Nanobody design against a Chloroflexota ribonuclease P protein

A surface crowded with arginines poses a chemical problem. Each arginine offers a positive charge, several hydrogen-bond donors and a long stalk that other side chains can lie against, so a binder can meet it with either an acid or a hydrocarbon. At this site on the ribonuclease P protein component from Chloroflexota, the arginines also surround a nonpolar patch of beta sheet, where a buried charge could be costly. All structures and binding outcomes here come from computation, and none has been measured.

The target sequence is: MHKKHRLRANADIERLRREGRSQAHPLLVILMLPNDREISRFGFAVGRRIGNAARRNQIKRRMREAVRHRLARQEVSSGWDVLLIARRPIAEASYQQVDEAIGLLLRRAKLVNEGLL

The starting binder, a 124-residue nanobody, is: QVQLVESGGGLVQTGDSLRLSCAASGRTSGNFAMGWFRQAPGKERELVAAISKSGSNTYYADFAKGRFTISRDNAKNMLYLRMSSLKPEDTAVYYCAATPNTFTDIDPEEVIYWGQGTQVTVSS

Computed backbone of the complex, before any changes:
Amino acid sequence: MHKKHRLRANADIERLRREGRSQAHPLLVILMLPNDREISRFGFAVGRRIGNAARRNQIKRRMREAVRHRLARQEVSSGWDVLLIARRPIAEASYQQVDEAIGLLLRRAKLVNEGLL
Amino acid sequence: QVQLVESGGGLVQTGDSLRLSCAASGRTSGNFAMGWFRQAPGKERELVAAISKSGSNTYYADFAKGRFTISRDNAKNMLYLRMSSLKPEDTAVYYCAATPNTFTDIDPEEVIYWGQGTQVTVSS
């Protein structure tokens, strides 16, 4: 995922956890807040109870890839800071299940670019 | 949307009692497990106590057992922490936290919403 789309600063993440709106799925939650930028940024949180460091990094990579391919297809609205927070059932999910959950959450949050017909 | 606002912190003496409150805006009744975390200077944020969505299950860190009581009032969207027999080691910023998870032993990374924190200082 391109560096411009990465949400990394602790202050930005703290603000998101104080003021953001959320959408929940059994596998993960997204938090979102408008930013003052022309692009959307994404962060990923995976708690220590989900697995060891290798497992947590694998789950982060899966979530990043699900976001990355949508960004590459220009499917995501600009101007949002978004934090994806894993829930414990994600440890037993396939990549396809994680990918579908992220797609569903982004649509429910109205962060998807839609063509008009 | 959920916003959490803590209150009730302050400066107290060793042995005193203190009650922390957390007002939740939005709809938290039965939707979130909730907890209190604390952070002393130079230390990681640690779980103090947690309570299930319904209030029927509680968890306490070892240092809190027998001294602290977590409770909630879902009708008023309030979370409480009654702290008794306070010690200088209890000095920290105390944070209210909420998560949609069903577990009461909440990891900080699993928290969805944090409050701003309220300072508790226990003098000798």

Residues are numbered sequentially along each chain, with no antibody numbering scheme. The starting nanobody binds mainly through CDR3 in the model. Its I112 rests on the target's strand residues V29, L31 and I85, and Y113 lies against L31 while hydrogen bonding to S22. Binder D105 forms salt bridges with target R49 and R88, and E110 also pairs with R88. From the framework, E44 reaches target R48, Q1 lies against R21, and W114 against R17.

Each candidate carries one or more swaps in the binder and is compared with the baseline, the best design up to that point.

Candidate 1. With P100I in CDR3, predicted affinity increases. The proline only grazes target V29 and R87, whereas isoleucine packs against both. A branched hydrocarbon probably suits this spot because it can cover the valine and the arginine's stalk together. The gain comes even though binder D105 loses its salt bridge to R88 and I112 loses contact with I85. P100I enters the baseline.

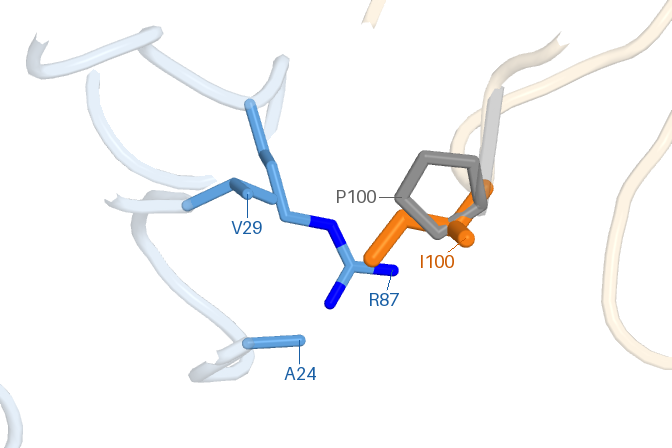
P100I beside target A24, V29 and R87, with the old side chain in gray, the new one in orange and target residues in blue. Dashes in these pictures mark polar contacts in a single prediction; the text goes by what most predictions agree on, which may be fewer bonds.

Candidate 2. T102D/D105W/E109I, all in CDR3, is expected to be a weaker binder. Tryptophan at 105 still leans on target R49, but it gives up the aspartate's salt bridge and the backbone hydrogen bonds to R49 and R88. Isoleucine at 109 keeps the glutamate's contacts with target R17, V46 and G47 and adds A45, while position 102 has no lasting contact either way. Elsewhere, binder Y113 loses a hydrogen bond to the G20 backbone and Q116 leaves R18. The lost polar contacts at 105 are a plausible cause, though the swaps cannot be separated. The baseline is kept.

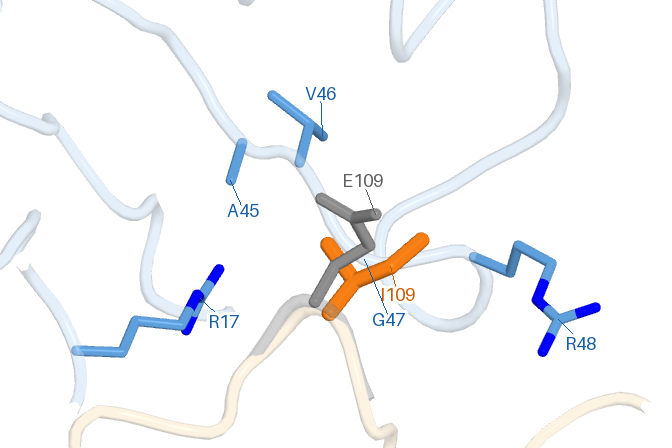
E109I with target R17, A45, V46, G47 and R48.

Candidate 3. The single CDR3 swap Y113N is predicted to bind far more weakly. In the baseline, the tyrosine packs on target L31 and hydrogen bonds to S22 and to the backbone at G20 and S22. With asparagine, the model finds no reliable placement for the nanobody. Asparagine can hydrogen bond too, but it probably lacks both the reach and the flat nonpolar face that this position uses. The tyrosine stays.

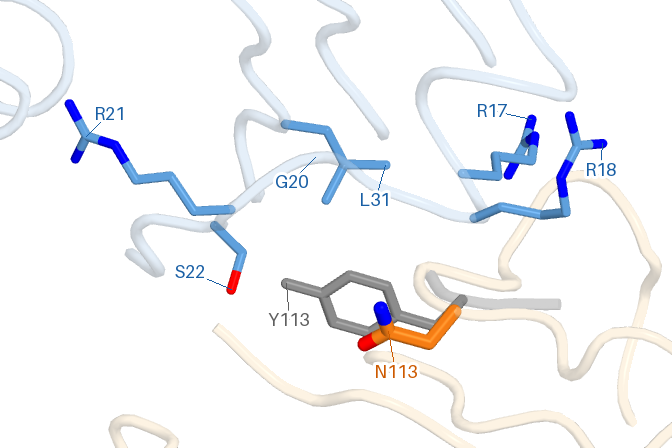
Y113N near target G20, R21, S22 and L31.

Candidate 4. For I100E/D107Y/I112W, predicted affinity is much lower. No trustworthy pose emerges, so only the old contacts can be read. Binder I100 packs on target V29 and R87, I112 on V29 and L31, and D107 lies along G47 and R48 with a hydrogen bond to the R48 backbone. The swaps put a charge beside the nonpolar patch and bulky rings where smaller side chains fit. Any of these could be responsible, and none is retained.

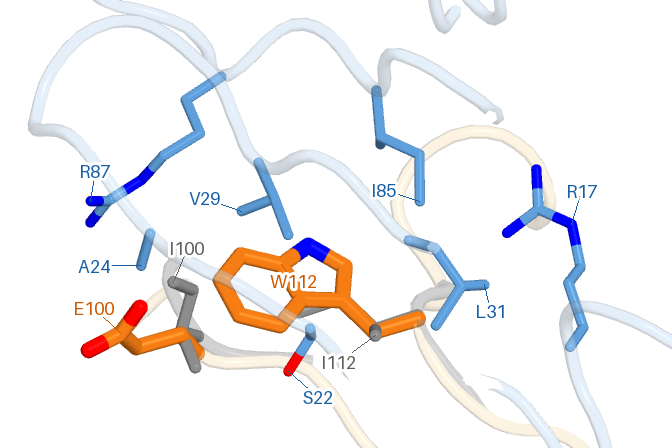
I112W and I100E, laid onto the baseline pose, among target V29, L31, I85 and R87.

Candidate 5. Predicted affinity decreases with N101L/T104I/D105E in CDR3. Leucine at 101 replaces a hydrogen bond to target R87 with packing, and position 104 only brushes R88 before and after. Glutamate at 105 reproduces the aspartate's contacts, including the salt bridge to R49. The lost hydrogen bond or the longer acid may matter, but the contacts give no clear explanation. The baseline does not change.

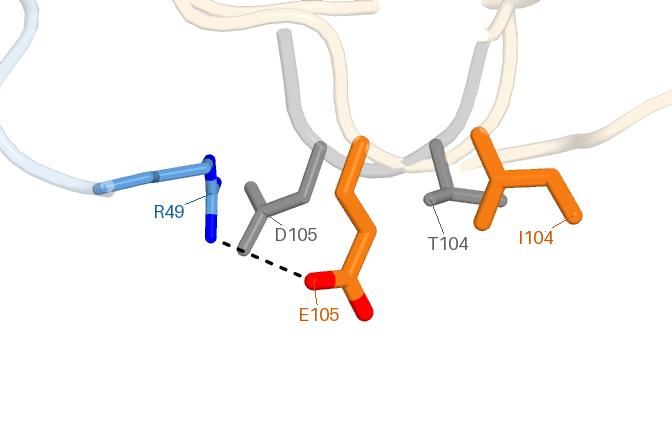
D105E and T104I, shown with target R49.

Candidate 6. I100L/N101Q/T102D is expected to be a stronger binder. Leucine at 100 touches target A24, V29 and R87 only lightly, glutamine at 101 packs on R87 in place of the asparagine's hydrogen bond, and D102 has no steady partner. Binder D105 regains its salt bridge with R88, while Y113 loses its bond to the G20 backbone. The restored ion pair and the extra negative charge near a basic surface may both help, but no single swap can take the credit. The hydrogen bond from 101 to R87 appears dispensable. All three swaps join the baseline.

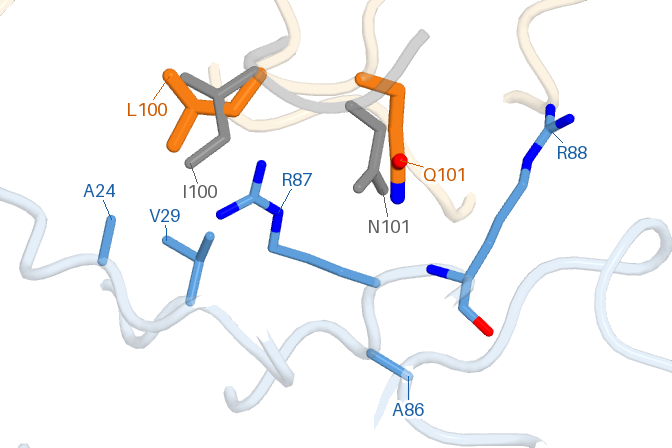
I100L and N101Q with target A24, V29, A86, R87 and R88.

Candidate 7. Q101P/D105L/I112V brings a large decrease in predicted affinity. Proline at 101 no longer packs on target R87, and leucine at 105 loses all the aspartate's contacts with R49 and R88. Valine at 112 merely skims R17, S22, L31 and I85. The loop seems to shift, as binder D102 pairs with R87, F103 meets I85 and A86, and E109 leaves V46 and G47. Removing the acid at 105 is a likely contributor, although proline could also distort the loop. These swaps are dropped.

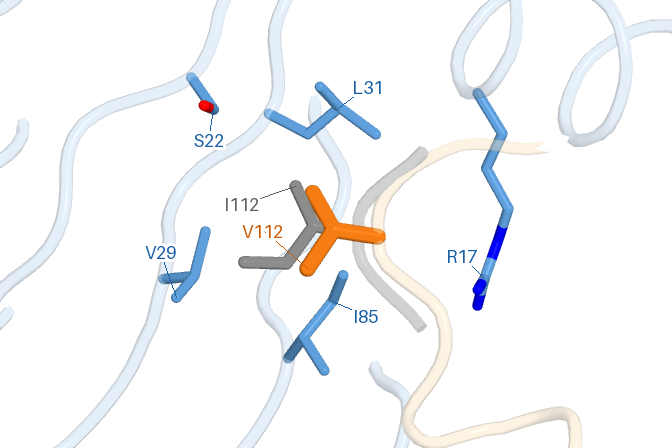
I112V among target R17, S22, V29, L31 and I85.

Candidate 8. With E110Q/V111E/Y113L, the nanobody is predicted to bind much more weakly. The model cannot settle on a complex. In the baseline, E110 forms a salt bridge with target R88, the backbone of V111 bonds to R17, and Y113 engages S22 and L31. Glutamine removes the charge needed for the bridge, and leucine has no hydroxyl to offer S22. The tyrosine's loss might be enough, given candidate 3, so little can be concluded about the other swaps. The baseline stands.

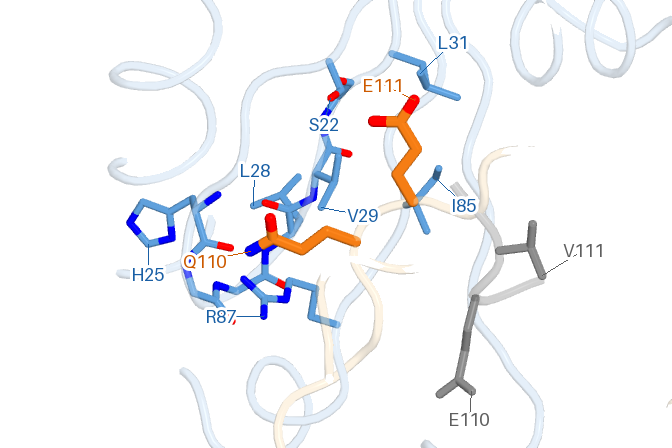
E110Q and V111E, laid onto the baseline pose, with target residues including S22, V29, L31, I85 and R87.

Candidate 9. L100D leaves predicted affinity about the same. Leucine's light contacts with target A24, V29 and R87 give way to a salt bridge with R87, and binder Q101 gains a hydrogen bond to the R88 backbone. The new polar contacts may just repay the cost of stripping water from a carboxylate. A new salt bridge is therefore no guarantee of a predicted gain. Leucine remains in the baseline.

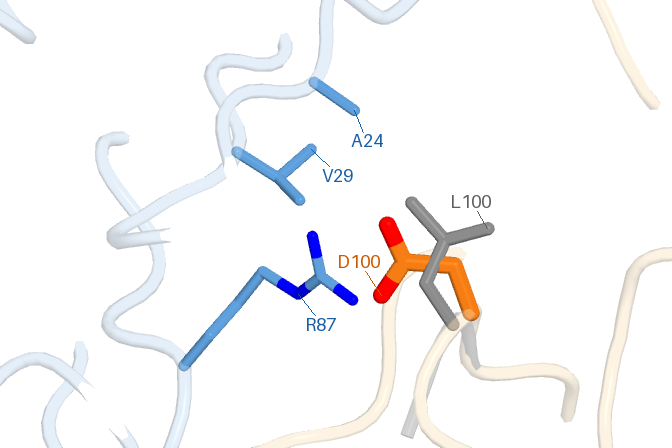
L100D beside target A24, V29 and R87.

Candidate 10. Predicted affinity is far lower for F103E/P108E/V111D. The variant has no dependable pose. Before the swaps, F103 packs on target R88, P108 grazes R17 and R48, and V111 bonds to R17 through its backbone. Added acids might seem to suit so many arginines, but replacing the proline and valine may unsettle the shape of CDR3. Overall charge is evidently not enough, and the candidate is set aside.

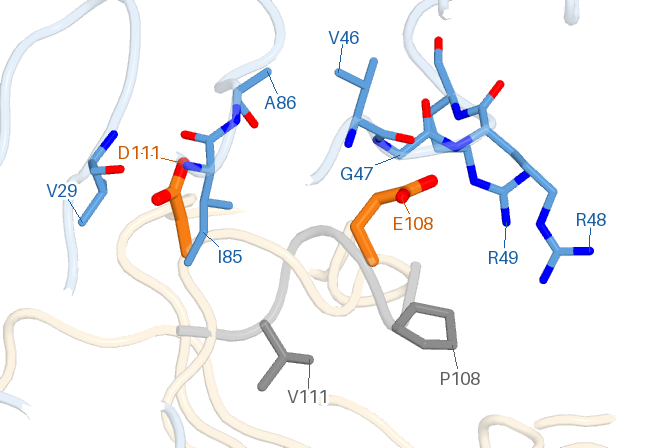
P108E and V111D, laid onto the baseline pose, with target residues including V46, G47, R48, R49 and I85.

Candidate 11. Y113Q is expected to be a much weaker binder. Glutamine hydrogen bonds to the backbone of target R18, abandoning the tyrosine's contacts with S22 and L31. Binder I112 also loses V29, D107 stops packing on R48, and E109 leaves V46. New contacts from L100 to V29 and from the P108 backbone to R17 do not compensate. Together with candidate 3, this suggests that the ring helps seat the whole loop, a job neither amide can do. The baseline keeps Y113.

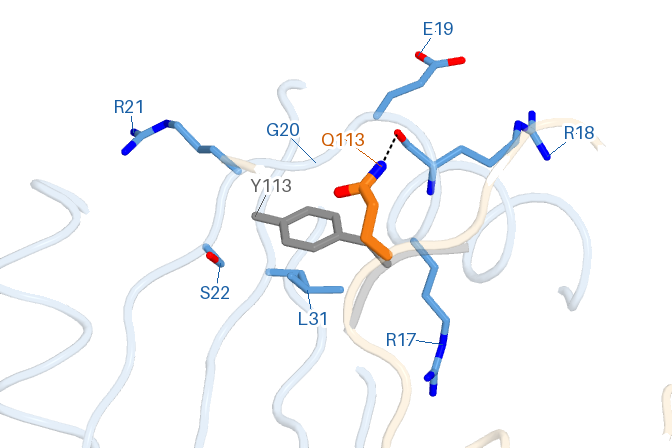
Y113Q with target residues including R18, G20, S22 and L31.

Candidate 12. For Q101Y/E109V/E110Y/V111D, predicted affinity decreases sharply. No credible complex is found. The swaps alter residues that pack on target R87 (Q101), lie along V46 and G47 (E109), pair with R88 (E110) and bond to R17 (V111). Every candidate with an acid at 111 or without E110 has lost its pose, but always alongside other swaps, so the blame is uncertain. Nothing is carried forward.

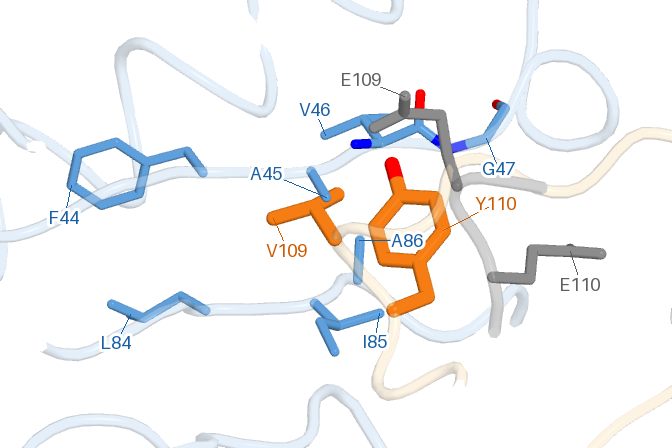
E110Y and E109V, laid onto the baseline pose, near target A45, V46, G47, I85 and A86.

Candidate 13. F32Y/S54D/F103K/T104P, spread over all three CDRs, is predicted to bind more tightly. Tyrosine at 32 in CDR1 gains a faint contact with target S22, while D54 in CDR2 and P104 in CDR3 have no steady contact. Lysine at 103 only grazes R88, where phenylalanine packs against it, and binder D107 stops packing on R48. These contacts do not account for the gain. Proline may stiffen the loop and aspartate may add long-range attraction, but neither is tested alone. All four swaps enter the baseline.

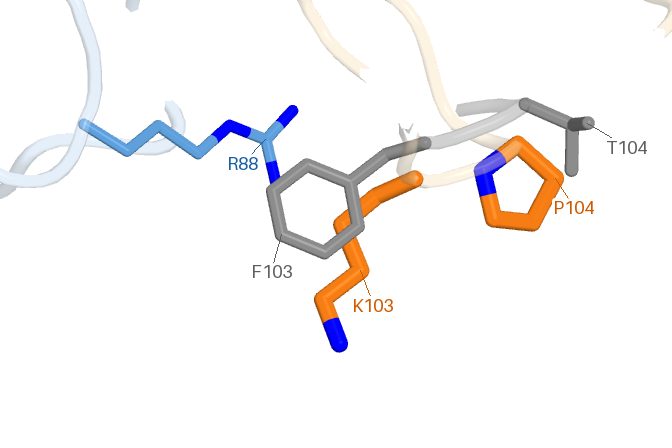
F103K and T104P, shown with target R88.

Candidate 14. With L100E, predicted affinity is lower. Leucine packs on target R87 in this baseline. Glutamate instead lies against A24 and V29 and makes a backbone hydrogen bond to R87, without the salt bridge that aspartate forms in candidate 9. Its charge probably sits unrewarded beside nonpolar residues. Binder E109 gains contact with A45, but Q101 loses its packing on R88, and K103 comes close to that arginine's like charge. Leucine is kept.

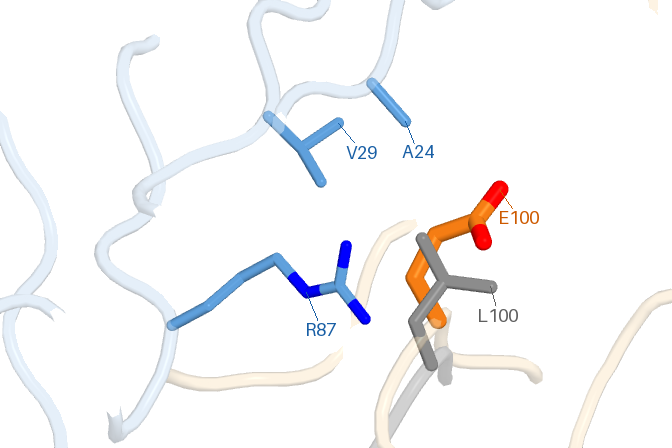
L100E beside target A24, V29 and R87.

Candidate 15. S29F/N31D/I112V gives essentially unchanged predicted affinity. Binder positions 29 and 31, in CDR1, have no lasting target contact before or after. Valine at 112 keeps target V29 but loses L31, while the L100 backbone bonds to R87 and Y113 regains the G20 backbone. The smaller side chain seems tolerable here, which suggests that I112V alone does not explain candidate 7. The baseline is unchanged.

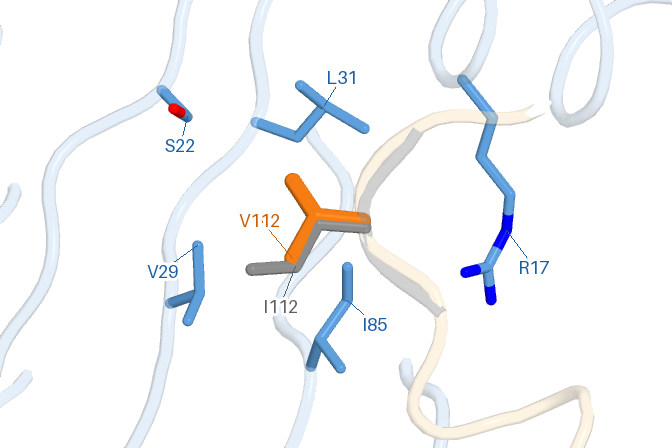
I112V with target R17, S22, V29, L31 and I85.

The best design overall is candidate 13, whose predicted affinity is far higher than that of the starting nanobody and whose modelled interface is confident. It carries F32Y/S54D/P100L/N101Q/T102D/F103K/T104P.

Its sequence is: QVQLVESGGGLVQTGDSLRLSCAASGRTSGNYAMGWFRQAPGKERELVAAISKDGSNTYYADFAKGRFTISRDNAKNMLYLRMSSLKPEDTAVYYCAATLQDKPDIDPEEVIYWGQGTQVTVSS

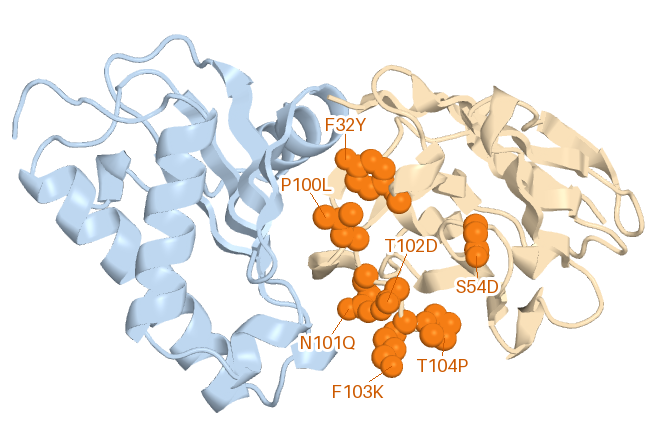
The whole final complex, with the target in pale blue, the binder in pale orange and side chains that differ from the start as orange spheres.

The predictions favor a binder that covers the target's nonpolar patch and places acids precisely among the arginines around it. The clearest requirement is tyrosine at binder position 113, against target L31 and S22. Beside it, 112 suits a branched hydrocarbon on V29, with isoleucine also reaching L31. Position 100 does well with isoleucine or leucine against R87, while aspartate only matches leucine and glutamate falls short.

On less direct evidence, the predictions favor keeping D105 paired with target R49 and E110 with R88. The final model also uses binder E44 and D107 at R48, E109 along V46 and G47, Q101 against R88, and backbone hydrogen bonds from V111 and W114 to R17. The swaps most clearly to avoid are amides in place of Y113. Combinations that put a nonpolar residue at 105, an acid at 111 or bulky rings at 107 and 112 also have lower predicted affinity, although the share of each swap is unknown.